A glutamate near the start of the target chain lay where an antibody's heavy chain brought together two arginines and a histidine. The target was acyl-ACP--UDP-N-acetylglucosamine O-acyltransferase from Lachnospiraceae, and the binder was an Fv. All structures and effects described here were computed, not measured, each outcome resting on an assessment of a predicted interface.

Target sequence: MKKYELIREISNMCRGEMESNITEIETDNLDVYMKEHISKAASCEKTVLDNGCVTYDVITNGLKEKYTFSEI

Starting design: VH: EVQLVQSGAEVKKPGASVKVSCKASGYTSNRYIAHWVRQAPGQGLEWIGGILPRHDFPFYRRKFQGRVTMTADTSTSTVYMELSSLRSEDTAVYYCARQLISDPGKIYWGQGTLVTVSS VL: DVQVTQSPSSLSASVGDRVTITCRSSESHFFPFPENNVSWYLHKPGKAPQLLIYEVSNRASGVPDRFSGSGSGTDFTLTISSLQPEDFATYYCQQKYGTPRTFGQGTKVEIK

Computed backbone of the complex, before any changes:
């Protein structure tokens, strides 16, 4: 199990706002974590950044979310 | 122990900008949320915004969006808040705080910085 | 941003009294972030704010057990079971929804 700080950013079109939070999570595999936490209907694009962070851009029925994982 | 030391009091004219610094002395970690909170004379506490220095991720109260910029220099354990287009109602004591992500019950405060905006 | 209203705005009390302060938000923000929670702060003139309660009901380090918090949804309370001389101050709730925070307008607790 590895620990990550997760920043989740969500565009709330009904409210016209960008919303965010930060949490800590533990997982052996980020791809598995994402599969368990997003809709099966979502599209998901993974990017590994130069600083070692991993981002997932997720679109579910037009709702856009960004998950950014930074290993602790 | 961790102490937060803020820059000194400032007197500004309307329309100017102010940049307040907040430096941690002693041991430092980059796994925290830095907050900025103000209190105008006769008013309550107002949260302005914060920054996650480890992620270079600022977040602001909507009221201040477009007028405030929060930055961090993790090499010096210093965070900054810059407020532009100052008005008389921005006269307040500005506090920085550092709240640990893994233990939110631990929060450290700066001593406050008086910013006075007057003609 | 969520609007947060405290009740009452002020109260007078004696040492030993039980004090209850309420905090209401204009709306519940369970979606997309289920962590709709509240912190409580104590503030005295000329001093930095002091965290009392975080995540609705957890006491911060060093805070006496006479302070307790509860609530859910849009309604939250701070209770001081037996008011002490050092407890005369202004109390603020702070609603957290994701990363943004919003303070209530404050409740001043004065000596009767």
């Amino acid at each position: 199990m590895k620990k990550y700080e997760l920043i989740r950013e969500i565009s709330n079109m009904c409210r016209g706002e960008m919303e965010s939070n930060i949490t800590e999570i533990e997982t052996d595999n980020l791809d598995v974590y994402m599969k368990e936490h997003i809709s099966k209907a979502a599209s998901c694009e993974k990017t590994v950044l130069d600083n070692g962070c991993v981002t997932y851009d997720v679109i579910t029925n037009g709702l856009k979310e960004k998950y950014t994982f930074s290993e602790i | 122990e961790v102490q937060l030391v803020q820059s000194g009091a400032e007197v500004k004219k309307p329309g100017a900008s102010v940049k307040v610094s907040c430096k941690a002395s002693g041991y430092t970690s980059n796994r925290y949320i830095a907050h900025w909170v103000r209190q105008a004379p006769g008013q309550g506490l107002e949260w302005i915004g914060g920054i996650l220095p480890r992620h270079d991720f600022p977040f602001y109260r909507r009221k201040f969006q477009g007028r405030v910029t929060m930055t961090a220099d993790t090499s010096t354990s210093t965070v900054y808040m810059e407020l532009s287009s100052l008005r008389s109602e921005d006269t307040a004591v500005y506090y920085c705080a550092r709240q640990l992500i893994s233990d939110p019950g631990k929060i450290y405060w700066g001593q406050g910085t008086l910013v006075t905006v007057s003609s | 941003d969520v609007q947060v209203t405290q009740s009452p705005s002020s109260l007078s009390a004696s040492v030993g009294d039980r004090v209850t302060i309420t905090c209401r938000s204009s709306e519940s923000h369970f979606f997309p972030f289920p962590e709709n929670n509240v912190s409580w702060y104590l503030h005295k003139p000329g001093k930095a704010p002091q965290l009392l309660i975080y995540e609705v009901s957890n006491r911060a380090s060093g805070v006496p057990d006479r302070f307790s918090g509860s609530g859910s949804g849009t309604d939250f309370t701070l209770t001081i079971s037996s008011l002490q001389p050092e407890d005369f101050a202004t109390y603020y709730c702070q609603q957290k929804y994701g990363t943004p925070r919003t303070f209530g307008q404050g409740t001043k607790v004065e000596i009767k």

Binder residues are marked HC (heavy chain) or LC (light chain) and numbered sequentially along each chain. Each mutant was made from the parent, the best design at that point.

## Mutant 1: HC F57L and I101L

HC Phe57 rested against target Ile7, Glu9 and Ser20, while HC Ile101 grazed target Glu5, Ile22 and Glu24. Changing both to leucine was predicted to weaken binding greatly, and no reliable complex emerged. Leucine may have covered the target's strands less well than a flat ring, although either edit could have been responsible.

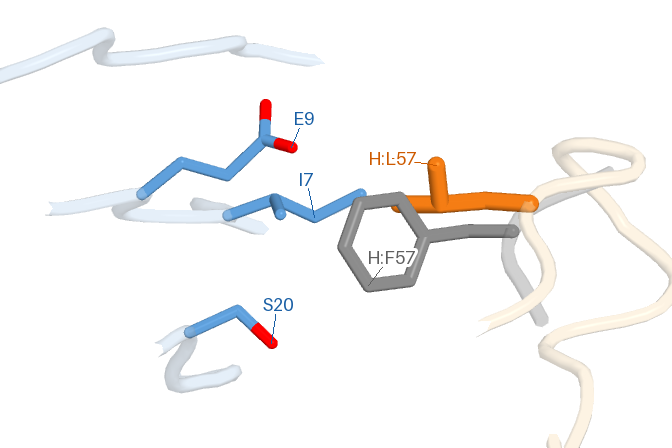
HC F57L, with the old side chain in gray, the new one in orange, and target Ile7, Glu9 and Ser20 in blue. Throughout, dashed lines are the polar contacts of just the one model drawn; the text follows the consensus of the predictions, so the two can differ.

## Mutant 2: HC R31K and I33G

HC Arg31 formed salt bridges with target Glu5 and Glu24 and lay against Ile72; HC Ile33 had no steady partner. The mutant was expected to lose much of its affinity, and its placement was uncertain. Lysine kept the charge but perhaps could not span both carboxylates, and glycine may have loosened the loop.

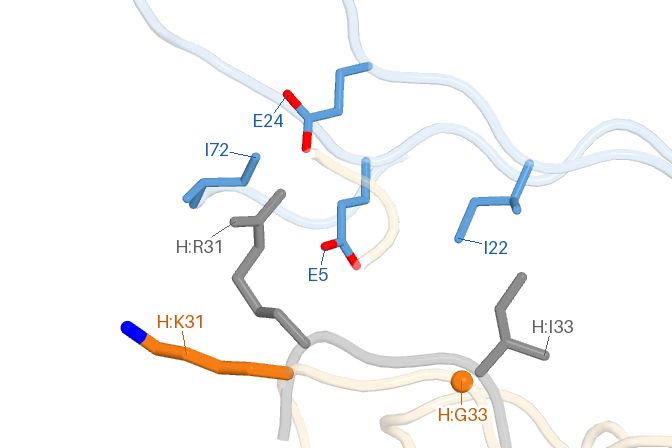
HC R31K and I33G, overlaid on the parent's pose, with target Glu5, Ile22, Glu24 and Ile72.

## Mutant 3: HC R31H

This edit changed only the arginine bridging target Glu5 and Glu24. The parent remained by far the better predicted binder. The mutant could not be positioned with confidence, plausibly because histidine, short and mostly neutral, offered neither the reach nor the charge for those glutamates.

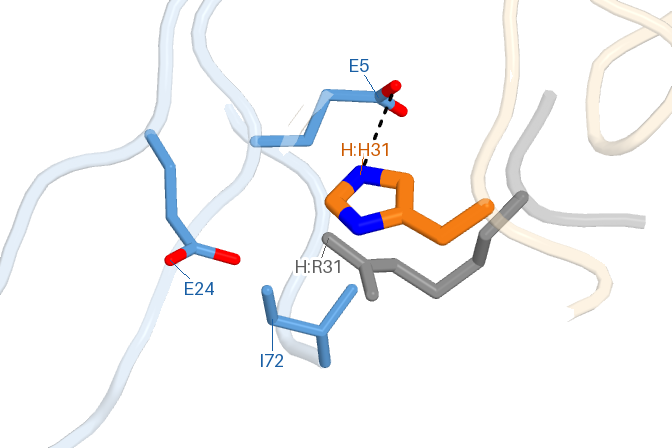
HC R31H beside target Glu5, Glu24 and Ile72.

## Mutant 4: HC F57D and LC G98M

Aspartate replaced the ring over target Ile7, Glu9 and Ser20, and methionine replaced a glycine that skimmed target Ser20 and Asn21. Placed in the parent, the pair shifted predicted binding sharply for the worse. No dependable pose remained. A carboxylate near Glu9 may have been repelled, and methionine may have crowded the interface.

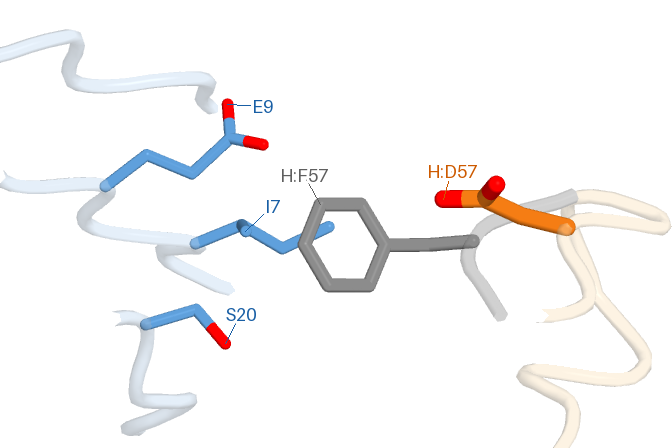
HC F57D with target Ile7, Glu9 and Ser20.

## Mutant 5: HC F57R and LC E35N

The same ring became arginine, while LC Glu35, which had no lasting target contact, became asparagine. Together the edits weakened modelled binding. HC Arg57 formed a salt bridge with target Glu9, but the ring's packing disappeared, as did that of LC Thr99 against target Ser20 and Asn21. The new charge pair apparently did not repay those losses.

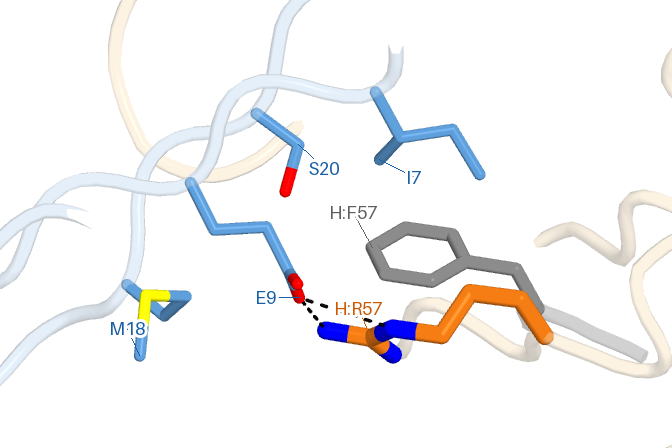
HC F57R among target Ile7, Glu9, Met18 and Ser20.

## Mutant 6: HC R54Y and LC H29Y

HC Arg54 paired with target Glu5 and hydrogen-bonded to Ser70 and the Glu71 backbone; LC His29 made no steady contact. With tyrosine at both positions, the mutant was predicted to lose affinity. HC Tyr54 merely leaned on target Ser70, and LC Tyr29 stayed unengaged. HC Arg31 took over bonds to target Ser70 and Glu71 but released Glu24 and Ile72, suggesting that one arginine could not do the work of two.

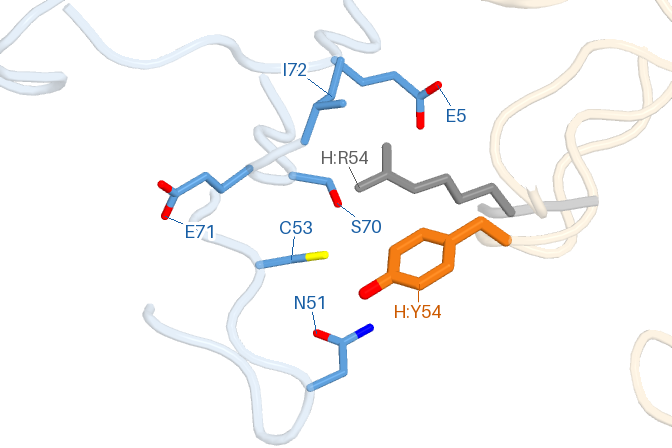
HC R54Y with target residues including Glu5, Ser70, Glu71 and Ile72.

## Mutant 7: LC F30L

Leucine replaced LC Phe30, a loop residue without a steady target contact. The parent was outperformed in the prediction, and the edit was carried forward. Leucine found no regular partner either, so the contacts did not explain the gain.

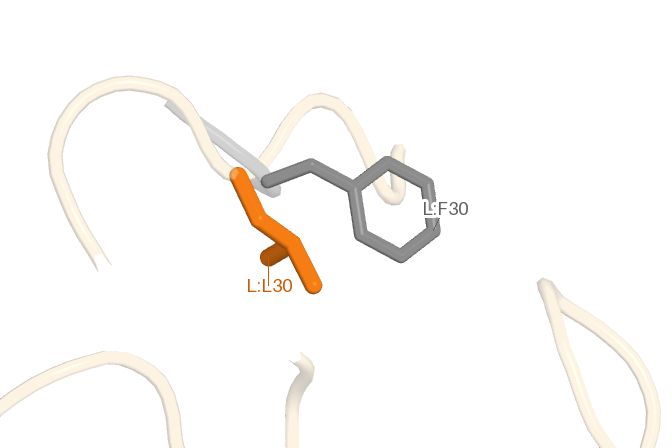
LC F30L, with no target residue near enough to be drawn.

## Mutant 8: LC E35D

This edit shortened the unengaged LC Glu35 while keeping its charge. In the new parent, it shifted computed binding unfavorably. The aspartate nevertheless gained a hydrogen bond to target Asn21. The contacts left the loss unexplained, and showed that an added bond need not improve a design.

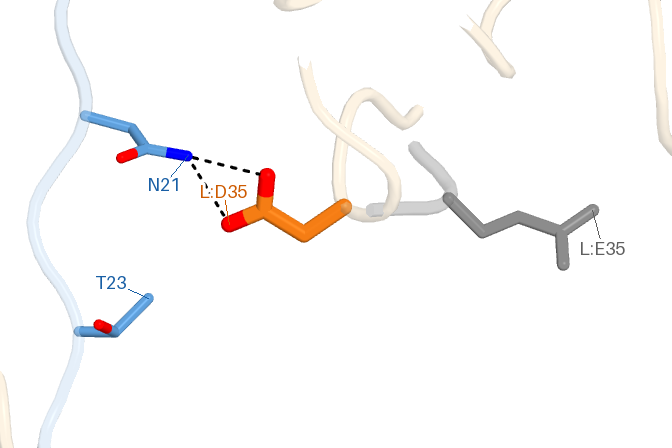
LC E35D near target Asn21 and Thr23.

## Mutant 9: HC S102R

HC Ser102 only brushed target Glu24. Replacing it with arginine was predicted to weaken binding severely, leaving no trustworthy pose. Despite the nearby negative charge, the loop may have lacked room for so long a side chain.

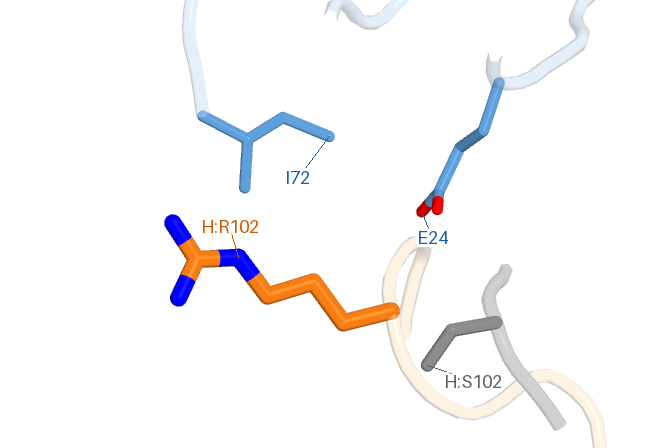
HC S102R beside target Glu24 and Ile72.

## Mutant 10: HC R31Y

Tyrosine replaced the arginine that touched target Glu5, Glu24 and Ile72. The mutant was expected to suffer a large loss of affinity, and its binding geometry was unresolved. Like the histidine and lysine mutants, it suggested that this acidic patch favored the long reach and broad, charged tip of arginine.

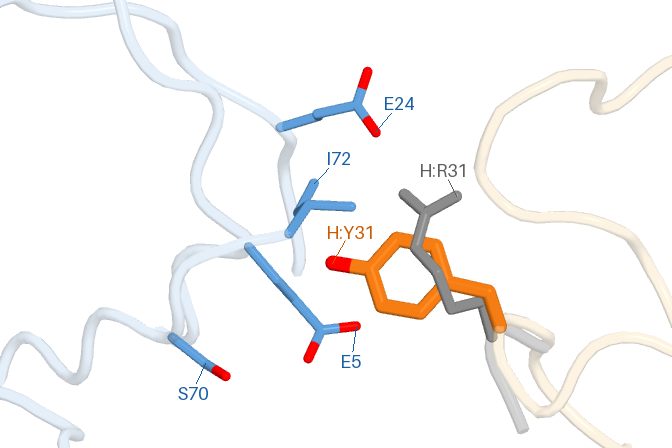
HC R31Y with target Glu5, Glu24, Ser70 and Ile72.

## Mutant 11: HC F57L and LC F33D

These edits removed two rings: HC Phe57, over target Ile7, Glu9 and Ser20, and LC Phe33, against target Arg8, Ile10, Glu19, Ser20 and Asn21. The parent was predicted to be much the better binder. No convincing complex formed in the model, probably because broad packing surfaces were lost, though each ring's share was unknown.

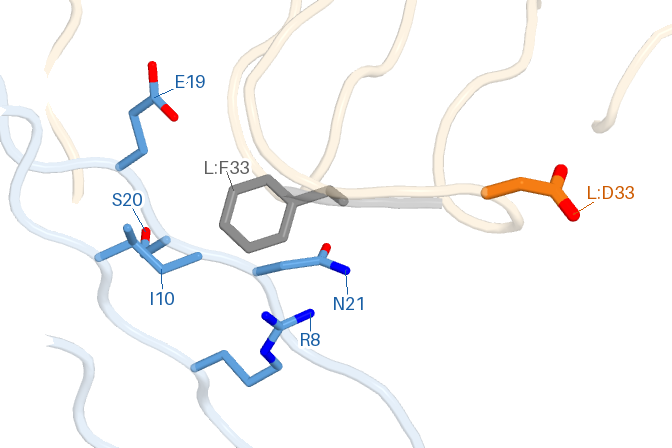
LC F33D, overlaid on the parent's pose, with target Arg8, Ile10, Glu19, Ser20 and Asn21.

## Mutant 12: HC R54Q and H55V

HC Arg54 and His55 both engaged target Glu5, with the arginine also reaching Ser70 and Glu71 and the histidine touching Ile7. Introducing glutamine and valine moved predicted binding steeply downward. HC Gln54 held no steady contact, and HC Val55 kept only target Ile7. HC Phe59 and LC Thr99 gained packing against target Ile22, which seemingly could not replace the polar network.

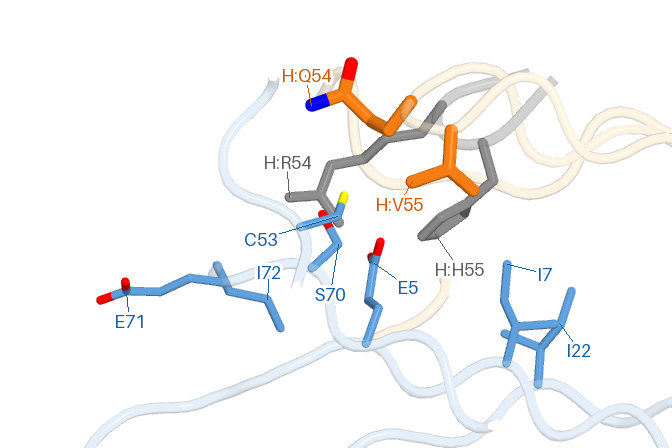
HC R54Q and H55V with target residues including Glu5, Ile7, Ser70 and Glu71.

## Mutant 13: LC Y97H and P100R

LC Tyr97 and Pro100 made only glancing contact with target Glu19 and Ser20, respectively. Their replacement by histidine and arginine strengthened predicted binding, and both edits were kept. LC Arg100 formed a salt bridge with target Glu19 and a hydrogen bond to the Met18 backbone, while LC His97 had no steady partner.

Elsewhere, HC Arg62 also paired with target Glu19, HC Ile33 met target Ile22, and HC His55 bonded to target Ser70. Better charge pairing at Glu19 was a plausible cause, but neither edit was tested alone.

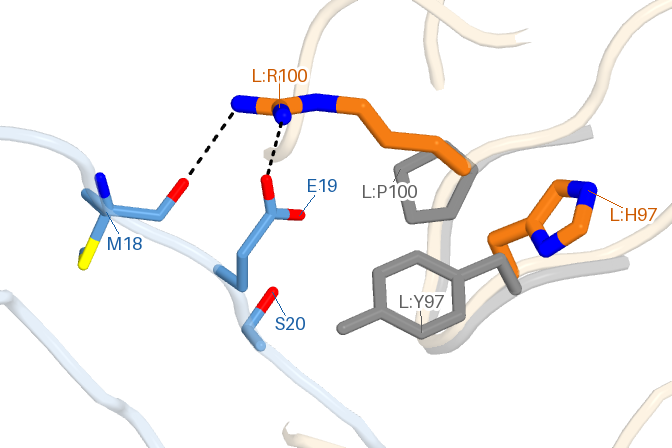
LC Y97H and P100R beside target Met18, Glu19 and Ser20.

## Mutant 14: LC E35D and R100K

LC Glu35, now just touching target Asn21 and Thr23, became aspartate, and the arginine holding target Met18 and Glu19 became lysine. The mutant was predicted to keep roughly the parent's affinity and was not adopted. Both new residues made only faint contacts, and HC Arg62 lost its bridge to target Glu19. Either those bridges mattered less than they appeared to, or the edits offset each other.

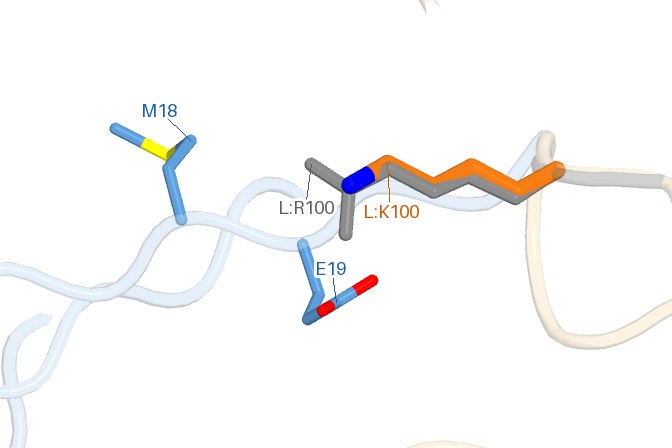
LC R100K near target Met18 and Glu19.

## Mutant 15: LC E35D and T99N

The same aspartate edit accompanied a change at LC Thr99, which hydrogen-bonded to target Ser20 and lay against Ser20, Asn21 and Ile22. The parent was surpassed as a predicted binder, and both edits were retained. LC Asn99 preserved the Ser20 bonds and added one to the target's Ile22 backbone, although it and HC Ile33 no longer packed against that residue. LC Asp35 bonded to target Asn21, while HC Arg31 and LC Arg100 gained packing against target Glu5 and Glu19, respectively.

The longer amide may have suited the exposed strand backbone. However, T99N was never isolated, and E35D had been tried alone only in an earlier parent, so the credit belonged to the pair.

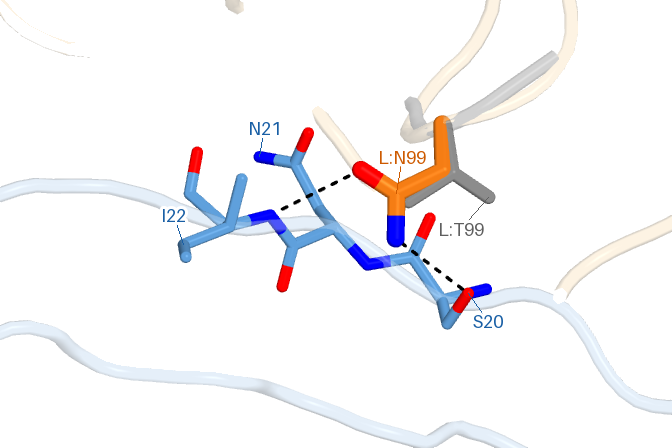
LC T99N alongside target Ser20, Asn21 and Ile22.

## What the predictions favored

Mutant 15 was the best design overall, with far better predicted binding than the start. It carried LC F30L, E35D, Y97H, T99N and P100R.

Final design: VH: EVQLVQSGAEVKKPGASVKVSCKASGYTSNRYIAHWVRQAPGQGLEWIGGILPRHDFPFYRRKFQGRVTMTADTSTSTVYMELSSLRSEDTAVYYCARQLISDPGKIYWGQGTLVTVSS VL: DVQVTQSPSSLSASVGDRVTITCRSSESHLFPFPDNNVSWYLHKPGKAPQLLIYEVSNRASGVPDRFSGSGSGTDFTLTISSLQPEDFATYYCQQKHGNRRTFGQGTKVEIK

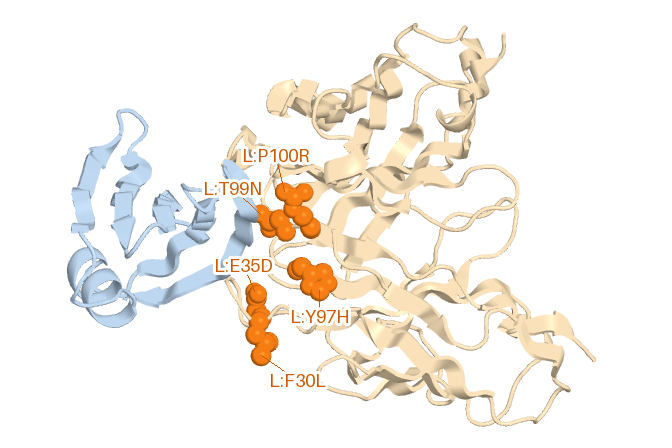
The final complex, with the target in pale blue, the binder in pale orange, and side chains that differ from the start as orange spheres.

The predictions favored a binder that met this acidic surface with well-placed arginines. HC Arg31, between target Glu5 and Glu24, had the clearest support, and HC Arg54 and His55 completed the network around Glu5. Aromatic rings at HC 57 and LC 33 covered the strands around target Ile7 and Ile10, though the evidence for them came from paired edits. Along target Met18 to Ile22, the preferred design offered arginine at LC 100 and hydrogen-bonding side chains at LC 99 and 35.

The changes to avoid were replacing the residues around target Glu5, trading the interface rings for smaller or charged side chains, and putting arginine at HC 102 merely because a glutamate lay nearby. LC Asp35 was unfavorable when tried alone and appeared in an improved design only alongside LC Asn99.